The starting design was a 67-residue minibinder that laid two helices against a bacterial HEPN domain-containing protein.

Target sequence: MSSWIRGADEIEALVNGGELELISPSHIYAERLLGEARANIDSATTILEANPAGALQLAYTAARKAATSLLAAQGLRPTARGGHVAVADATRAQFDGPFLQFGRMRRRRANEEYPQPDSPAATAADGEDMIEYATKVTDAATILLATDQLSPWHT

Starting design: MDEELRTWIDSFEAAYRSLLRRTEEELRSADSGTEEGRAEIRRILRKVKEVKRAYERIKRRFLRENQ

Here is the predicted structure of the unmutated complex.
Amino acid sequence: MSSWIRGADEIEALVNGGELELISPSHIYAERLLGEARANIDSATTILEANPAGALQLAYTAARKAATSLLAAQGLRPTARGGHVAVADATRAQFDGPFLQFGRMRRRRANEEYPQPDSPAATAADGEDMIEYATKVTDAATILLATDQLSPWHT
Amino acid sequence: MDEELRTWIDSFEAAYRSLLRRTEEELRSADSGTEEGRAEIRRILRKVKEVKRAYERIKRRFLRENQ
Repeated sequence: MSSWIRGADEIEALVNGGELELISPSHIYAERLLGEARANIDSATTILEANPAGALQLAYTAARKAATSLLAAQGLRPTARGGHVAVADATRAQFDGPFLQFGRMRRRRANEEYPQPDSPAATAADGEDMIEYATKVTDAATILLATDQLSPWHT
Repeated sequence: MDEELRTWIDSFEAAYRSLLRRTEEELRSADSGTEEGRAEIRRILRKVKEVKRAYERIKRRFLRENQ
């Protein structure tokens, strides 16, 4: 099995720190996660006008599932200790392009979850921005998985 | 940023074209005379359709951002 060289130090630190754990690489599970990501994007699009905040949350969940699908194909999964932050850190360390904004989008969703008392309500534009981001990340993950661009992790 | 994005798009185009070639070979190898082979052909075609849509969306975004 080949190893990858981008972000290897960062991934090793996350594994050694107990934020990621090794599993058997699984393209079947990765494809299931990706299908769930697309279902969440469809749902977010359906409810966008009636519930922009809900659409934003569903779209972010889709983006996270798409990023998690890449990790699953590499034989990685977040632990309870690592959670969403481990997914974001691993994604940022290994991927560029559409994944560069993942950390900003995670923080945007967190602000929606725990708004300041005077924060304005999420708008349809806010929800649409997250849907567009989730679509971009899911499309990139679809290509990476289908074209064998990912190597299983091992040290 | 534009150079990094361009490199990323070029890599995806090469990967996509490689997938099309592998798929053509897989389709020629599939046994269309059995239900198992026909199901495999349907699966391959669905996968290619999904990847094609994903690639075209990424490409449109890249062109829009560089217009």

On the binder's first helix, W8 rested on the target's D96–P98 stretch, and F12 on target A140, I143 and L144. On the second, A54, Y55 and I58 lay along the same target helix, flanked by salt bridges from K47, R57 and R61 to target E31, D139 and E132, respectively. All structures and binding effects described here were computed, not measured, and may be mistaken. Each trial was compared with the template, meaning the best design up to that point.

Trial 1 made the change F12→Y in the first helix, where the phenylalanine touched target A140, I143 and L144. The predicted affinity did not move appreciably, and the change was not kept. The tyrosine stayed on A140 and I143 but left L144. Binder E50 gained a salt bridge to target R38, while A15 and A54 lost touch with target Q149 and I143, respectively, so gains and losses may have cancelled.

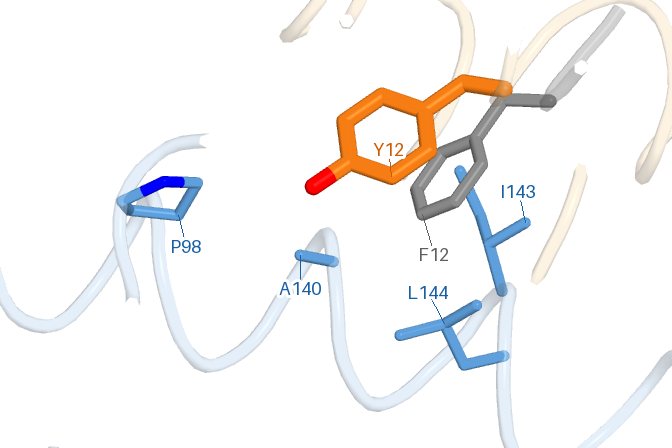
F12→Y beside target P98, A140, I143 and L144, with the old side chain in gray, the new one in orange and target residues in blue. Only one of the repeated predictions is pictured each time, with dashes for its possible hydrogen bonds; some don't hold up in repeat predictions, and the text doesn't count them.

Trial 2 combined F12→N/L19→W/V51→Q. F12 occupied the same nonpolar patch, L19 lay against target T147, and V51, on the second helix, grazed target T142, I143 and A146. This variant was expected to bind less avidly than the template and was dropped. No reliable bound structure emerged. Polar amides at 12 and 51 probably suited the nonpolar surface poorly, though the bulky tryptophan could also have contributed.

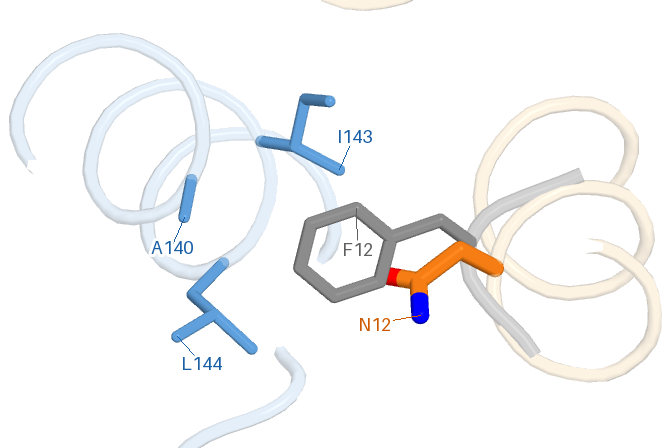
F12→N near target A140, I143 and L144, with the variant laid onto the template's pose.

Trial 3 introduced A15→V/R57→M/R61→Y. A15 touched target T147 and Q149. The two arginines paired with target D139 and E132, although they also sat near the positive charges of target R38 and K136. The binding prediction was a loss, and the template stood. The variant's placement was uncertain. Removing both salt bridges was a plausible cause, but could not be separated from the added bulk at 15.

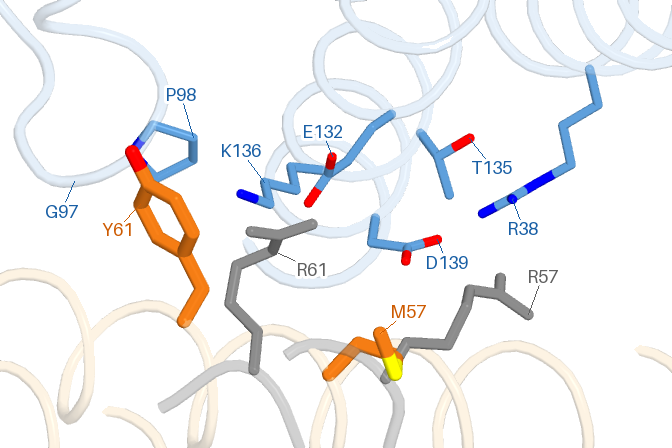
R57→M and R61→Y among target residues including R38, E132, K136 and D139.

Trial 4 altered the second helix with V51→L/I58→R/R61→Y. V51 made only glancing contact, I58 packed against target D139 and A140, and R61 bridged to target E132. Under these changes the modelled affinity moved downward, and they were discarded. The model could not settle on a bound arrangement. An arginine at 58 would have brought charge into a packed site near target K136, and the bridge from 61 was again removed. Either might have mattered.

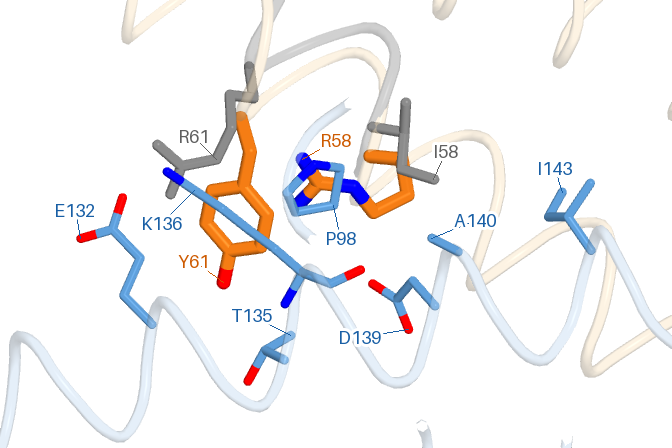
I58→R and R61→Y near target E132, K136, D139, A140 and I143.

Trial 5 tested W8→F/A54→V/I58→V. W8 covered target D96, G97, P98 and A140, A54 sat against target D139, T142 and I143, and I58 adjoined D139 and A140. The resulting binder was predicted to hold the target less tightly than the template and was set aside. It could not be positioned with confidence. All three sites stayed nonpolar, which pointed to shape: smaller residues at 8 and 58 may have left gaps, while valine may have crowded 54.

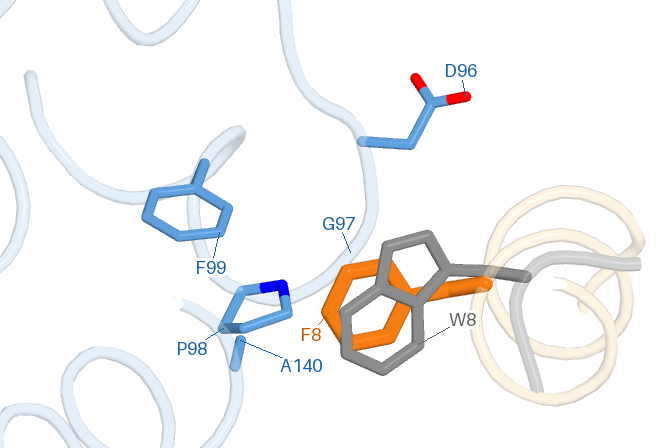
W8→F beside target D96, G97, P98, F99 and A140.

Trial 6 made the changes E4→Y/L19→M/I58→L. E4, in the binder's N-terminal loop, lay near the like charge of target D96. L19 touched target T147, and I58 touched target D139 and A140. The computed effect on binding was a gain, and this variant became the template. Y4 only brushed D96, M19 remained on T147, and L58 extended its packing to target K136. Binder E50 also formed a salt bridge with target R38. Relief of charge repulsion at 4 and a better fit at 58 were both reasonable explanations, but neither was isolated.

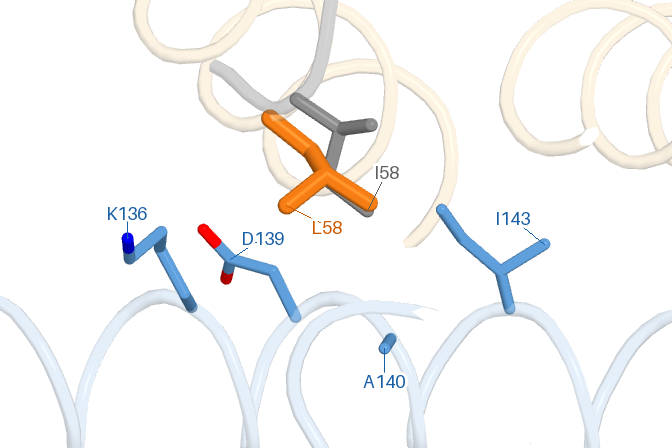
I58→L against target K136, D139, A140 and I143.

Trial 7 applied Y4→E/W8→E/M19→L. Y4 skimmed target D96, W8 lay across target D96, G97 and P98, and M19 touched target T147. The predicted affinity fell sharply, and the changes were rejected. No dependable complex was obtained. Exchanging the broad tryptophan ring for a carboxylate, with another at 4, probably both removed packing and set negative charge against D96.

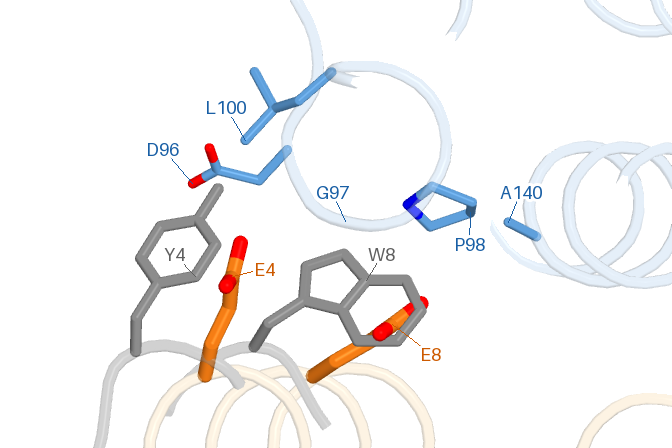
Y4→E and W8→E near target D96, G97, P98, L100 and A140.

Trial 8 changed one second-helix residue, E50→L. The glutamate paired with target R38 and rested on target T142. This binder was expected to bind about as avidly as the template, which was retained. The leucine made only marginal contact with either residue, and binder R57 no longer sat close to R38. The salt bridge apparently contributed little, or its loss was offset by the reduced repulsion.

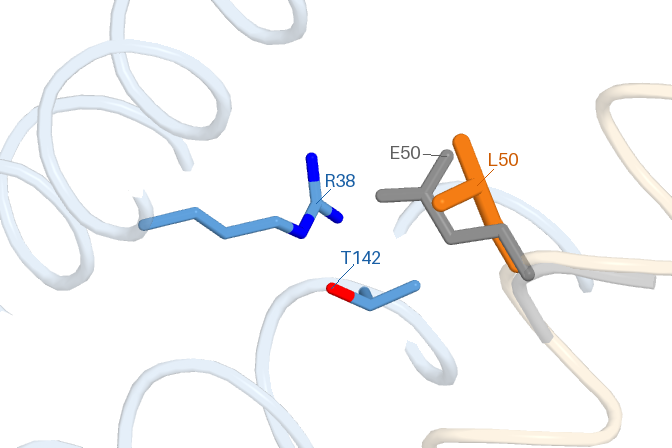
E50→L beside target R38 and T142.

Trial 9 combined K47→Y/E50→R/R64→K along the second helix. K47 bridged to target E31 and touched target A146, E50 paired with target R38, and R64 hardly reached target E132. The prediction for binding was a loss, so none was adopted. The binding geometry was unresolved. Since E50 had been replaceable by leucine, the likelier causes were a new positive charge facing R38 or the missing bridge to E31.

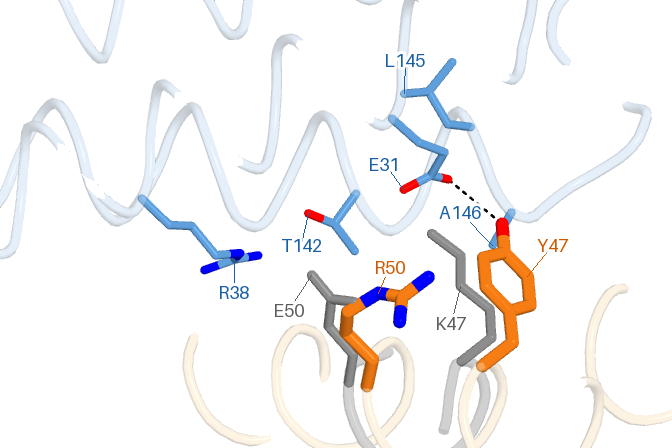
K47→Y and E50→R near target E31, R38, T142, L145 and A146.

Trial 10 introduced Y4→E/A54→M/L58→V. Y4 lay at the fringe of target D96, A54 fitted against target D139, T142 and I143, and L58 covered target K136, D139 and A140. The modelled affinity dropped steeply, and the template was unchanged. No trustworthy placement was found. Methionine may have been too long for a site where the helices approached closely, although the shorter residue at 58 and the restored charge at 4 could have shared responsibility.

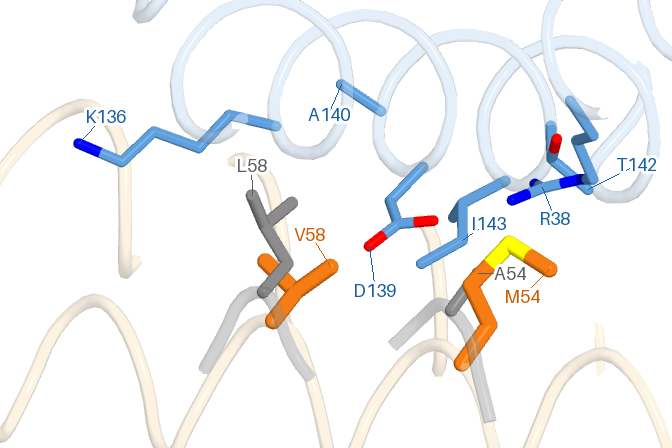
A54→M and L58→V among target R38, K136, D139, A140, T142 and I143.

Trial 11 tested V51→E alone. In this template the valine packed against target A146. The variant was predicted to bind far less avidly and was discarded. It yielded no credible bound structure, and here a single change was responsible. A carboxylate beside target I143 and A146 would probably have shed water without finding a charged partner, so even a modest contact could mark a sensitive site.

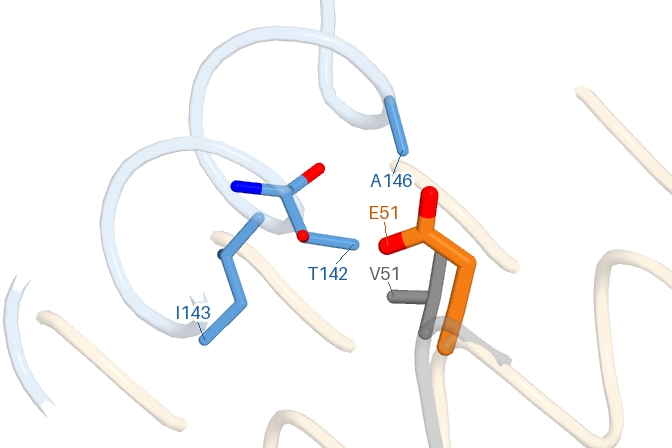
V51→E near target T142, I143 and A146, with the variant laid onto the template's pose.

Trial 12 made the changes W8→F/A15→L/A54→H. W8 lay on target D96–P98, A15 on target T147 and Q149, and A54 on target D139, T142 and I143. The computed result was a large loss of binding, and the variant was dropped. Its position on the target remained undetermined. Enlarging both alanines may have held the helices off the surface, while the smaller ring at 8 may have covered less of it.

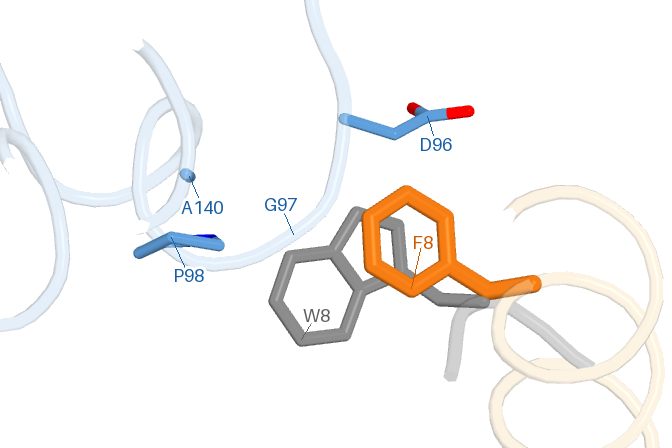
W8→F near target D96, G97, P98 and A140, with the variant laid onto the template's pose.

Trial 13 examined M19→L, at the first-helix position touching target T147. The predicted affinity stayed about level, and methionine was kept. Leucine made the same contact, so either nonpolar side chain seemed adequate. This suggested that the gain in trial 6 came mainly from position 4 or 58, and the loss in trial 7 from position 4 or 8.

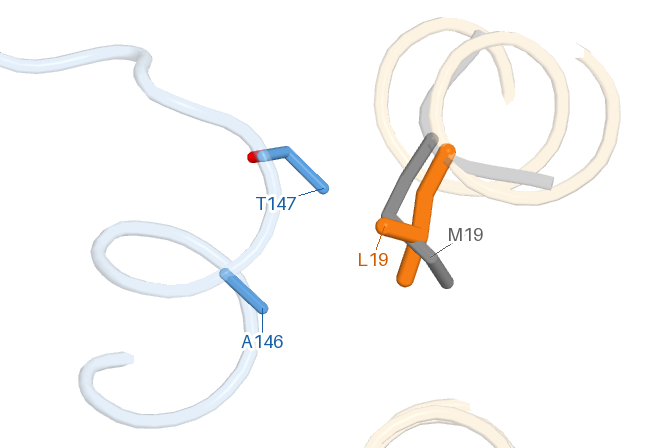
M19→L beside target A146 and T147.

Trial 14 tested R22→K, where the first-helix arginine formed a salt bridge with target D148. The binder was expected to engage the target about as well as the template, and the change was not carried forward. Lysine preserved the bridge, suggesting that either positive residue could serve. Elsewhere, binder Y4 gained a hydrogen bond to target R6 and binder E65 met target K136, while binder R61 lost its bridge to target E132.

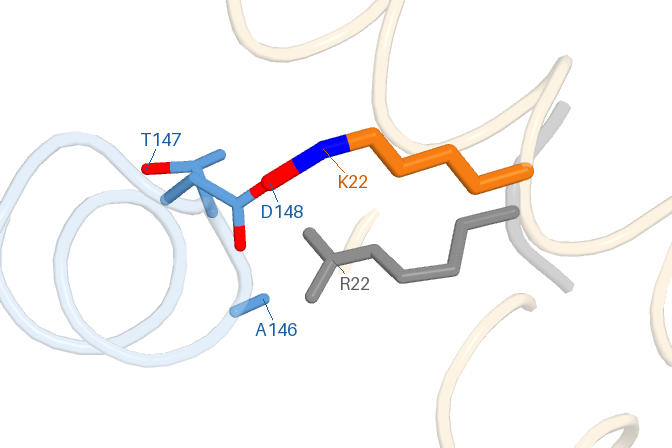
R22→K near target A146, T147 and D148.

Trial 15 made the change Y55→A, at a second-helix position that packed against target I143. The binding prediction was a loss, and tyrosine stayed. The variant had no well-defined bound position. The ring probably helped bury I143, and may also have supported the packing between the binder's own helices.

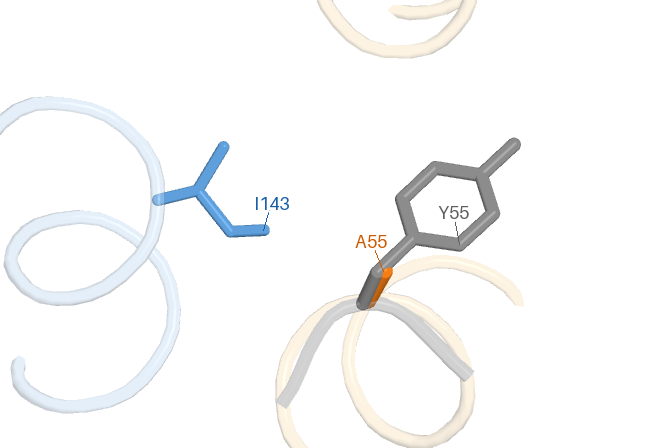
Y55→A beside target I143.

Trial 16 applied F12→Y to the template carrying Y4, M19 and L58, in which F12 touched target A140, I143 and L144. The predicted affinity rose sharply, and the variant became the template. Y12 kept that packing, added contact with target D96 and hydrogen-bonded to its backbone. Binder V51 gained contact with target I143, while A15 left target Q149 and E50 lost its bridge to target R38. The new hydrogen bond, presumably from the hydroxyl, was the likely benefit. The same change had been neutral in trial 1, where that bond was absent, so the intervening changes may have positioned the ring to make it.

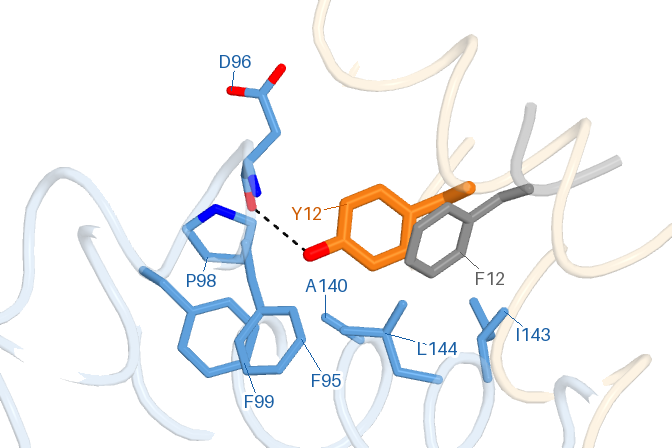
F12→Y among target F95, D96, P98, F99, A140, I143 and L144.

Trial 17 tested R17→K, at a first-helix position with no persistent target contact. This binder was predicted to bind about as avidly as the template, and arginine was retained. Lysine also stayed clear of the target, as suited a charge-preserving change outside the interface.

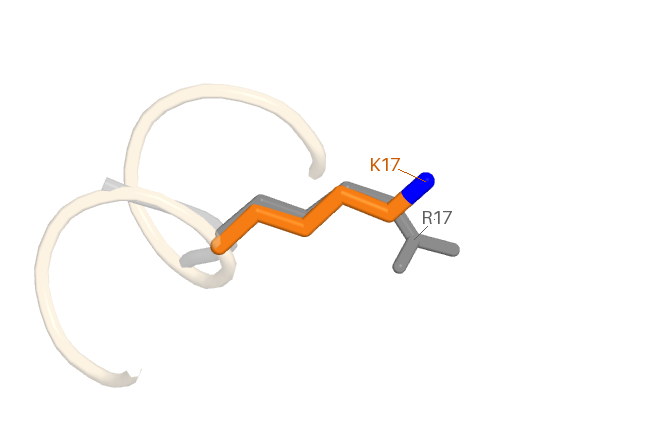
R17→K, with no target residue close enough to be drawn.

The best design overall was that of trial 16, carrying E4→Y/F12→Y/L19→M/I58→L. It was predicted to bind far better than the starting design, with a confidently modelled interface.

Final design: MDEYLRTWIDSYEAAYRSMLRRTEEELRSADSGTEEGRAEIRRILRKVKEVKRAYERLKRRFLRENQ

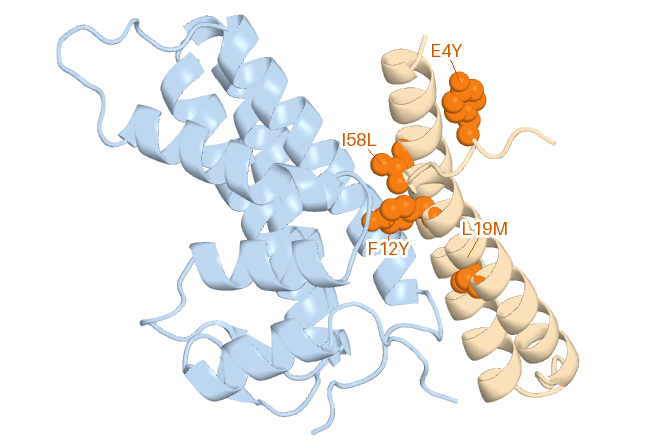
The final complex, with the target in pale blue, the binder in pale orange and side chains that differ from the start as orange spheres.

For this target, the predictions favored a nonpolar core over target A140, I143, L144 and A146. The clearest evidence came from single changes in the binder: position 51 favored valine over a negative charge, 55 favored its aromatic ring over alanine, and 12 favored tyrosine when it could reach the backbone of target D96. Combined changes gave weaker support for tryptophan at 8 over target D96–P98, leucine at 58, alanine at 15 and 54, and an uncharged residue at 4.

Around that core, the favored designs kept binder K47, R57 and R61 opposite target E31, D139 and E132, although none was tested alone. Binder positions 17, 19 and 22 accepted conservative replacements, and 50 accepted leucine. The predictions argued against charges or amides in the core, extra bulk at the two alanines, smaller residues at 8, 55 or 58, and like charges facing target D96 or R38.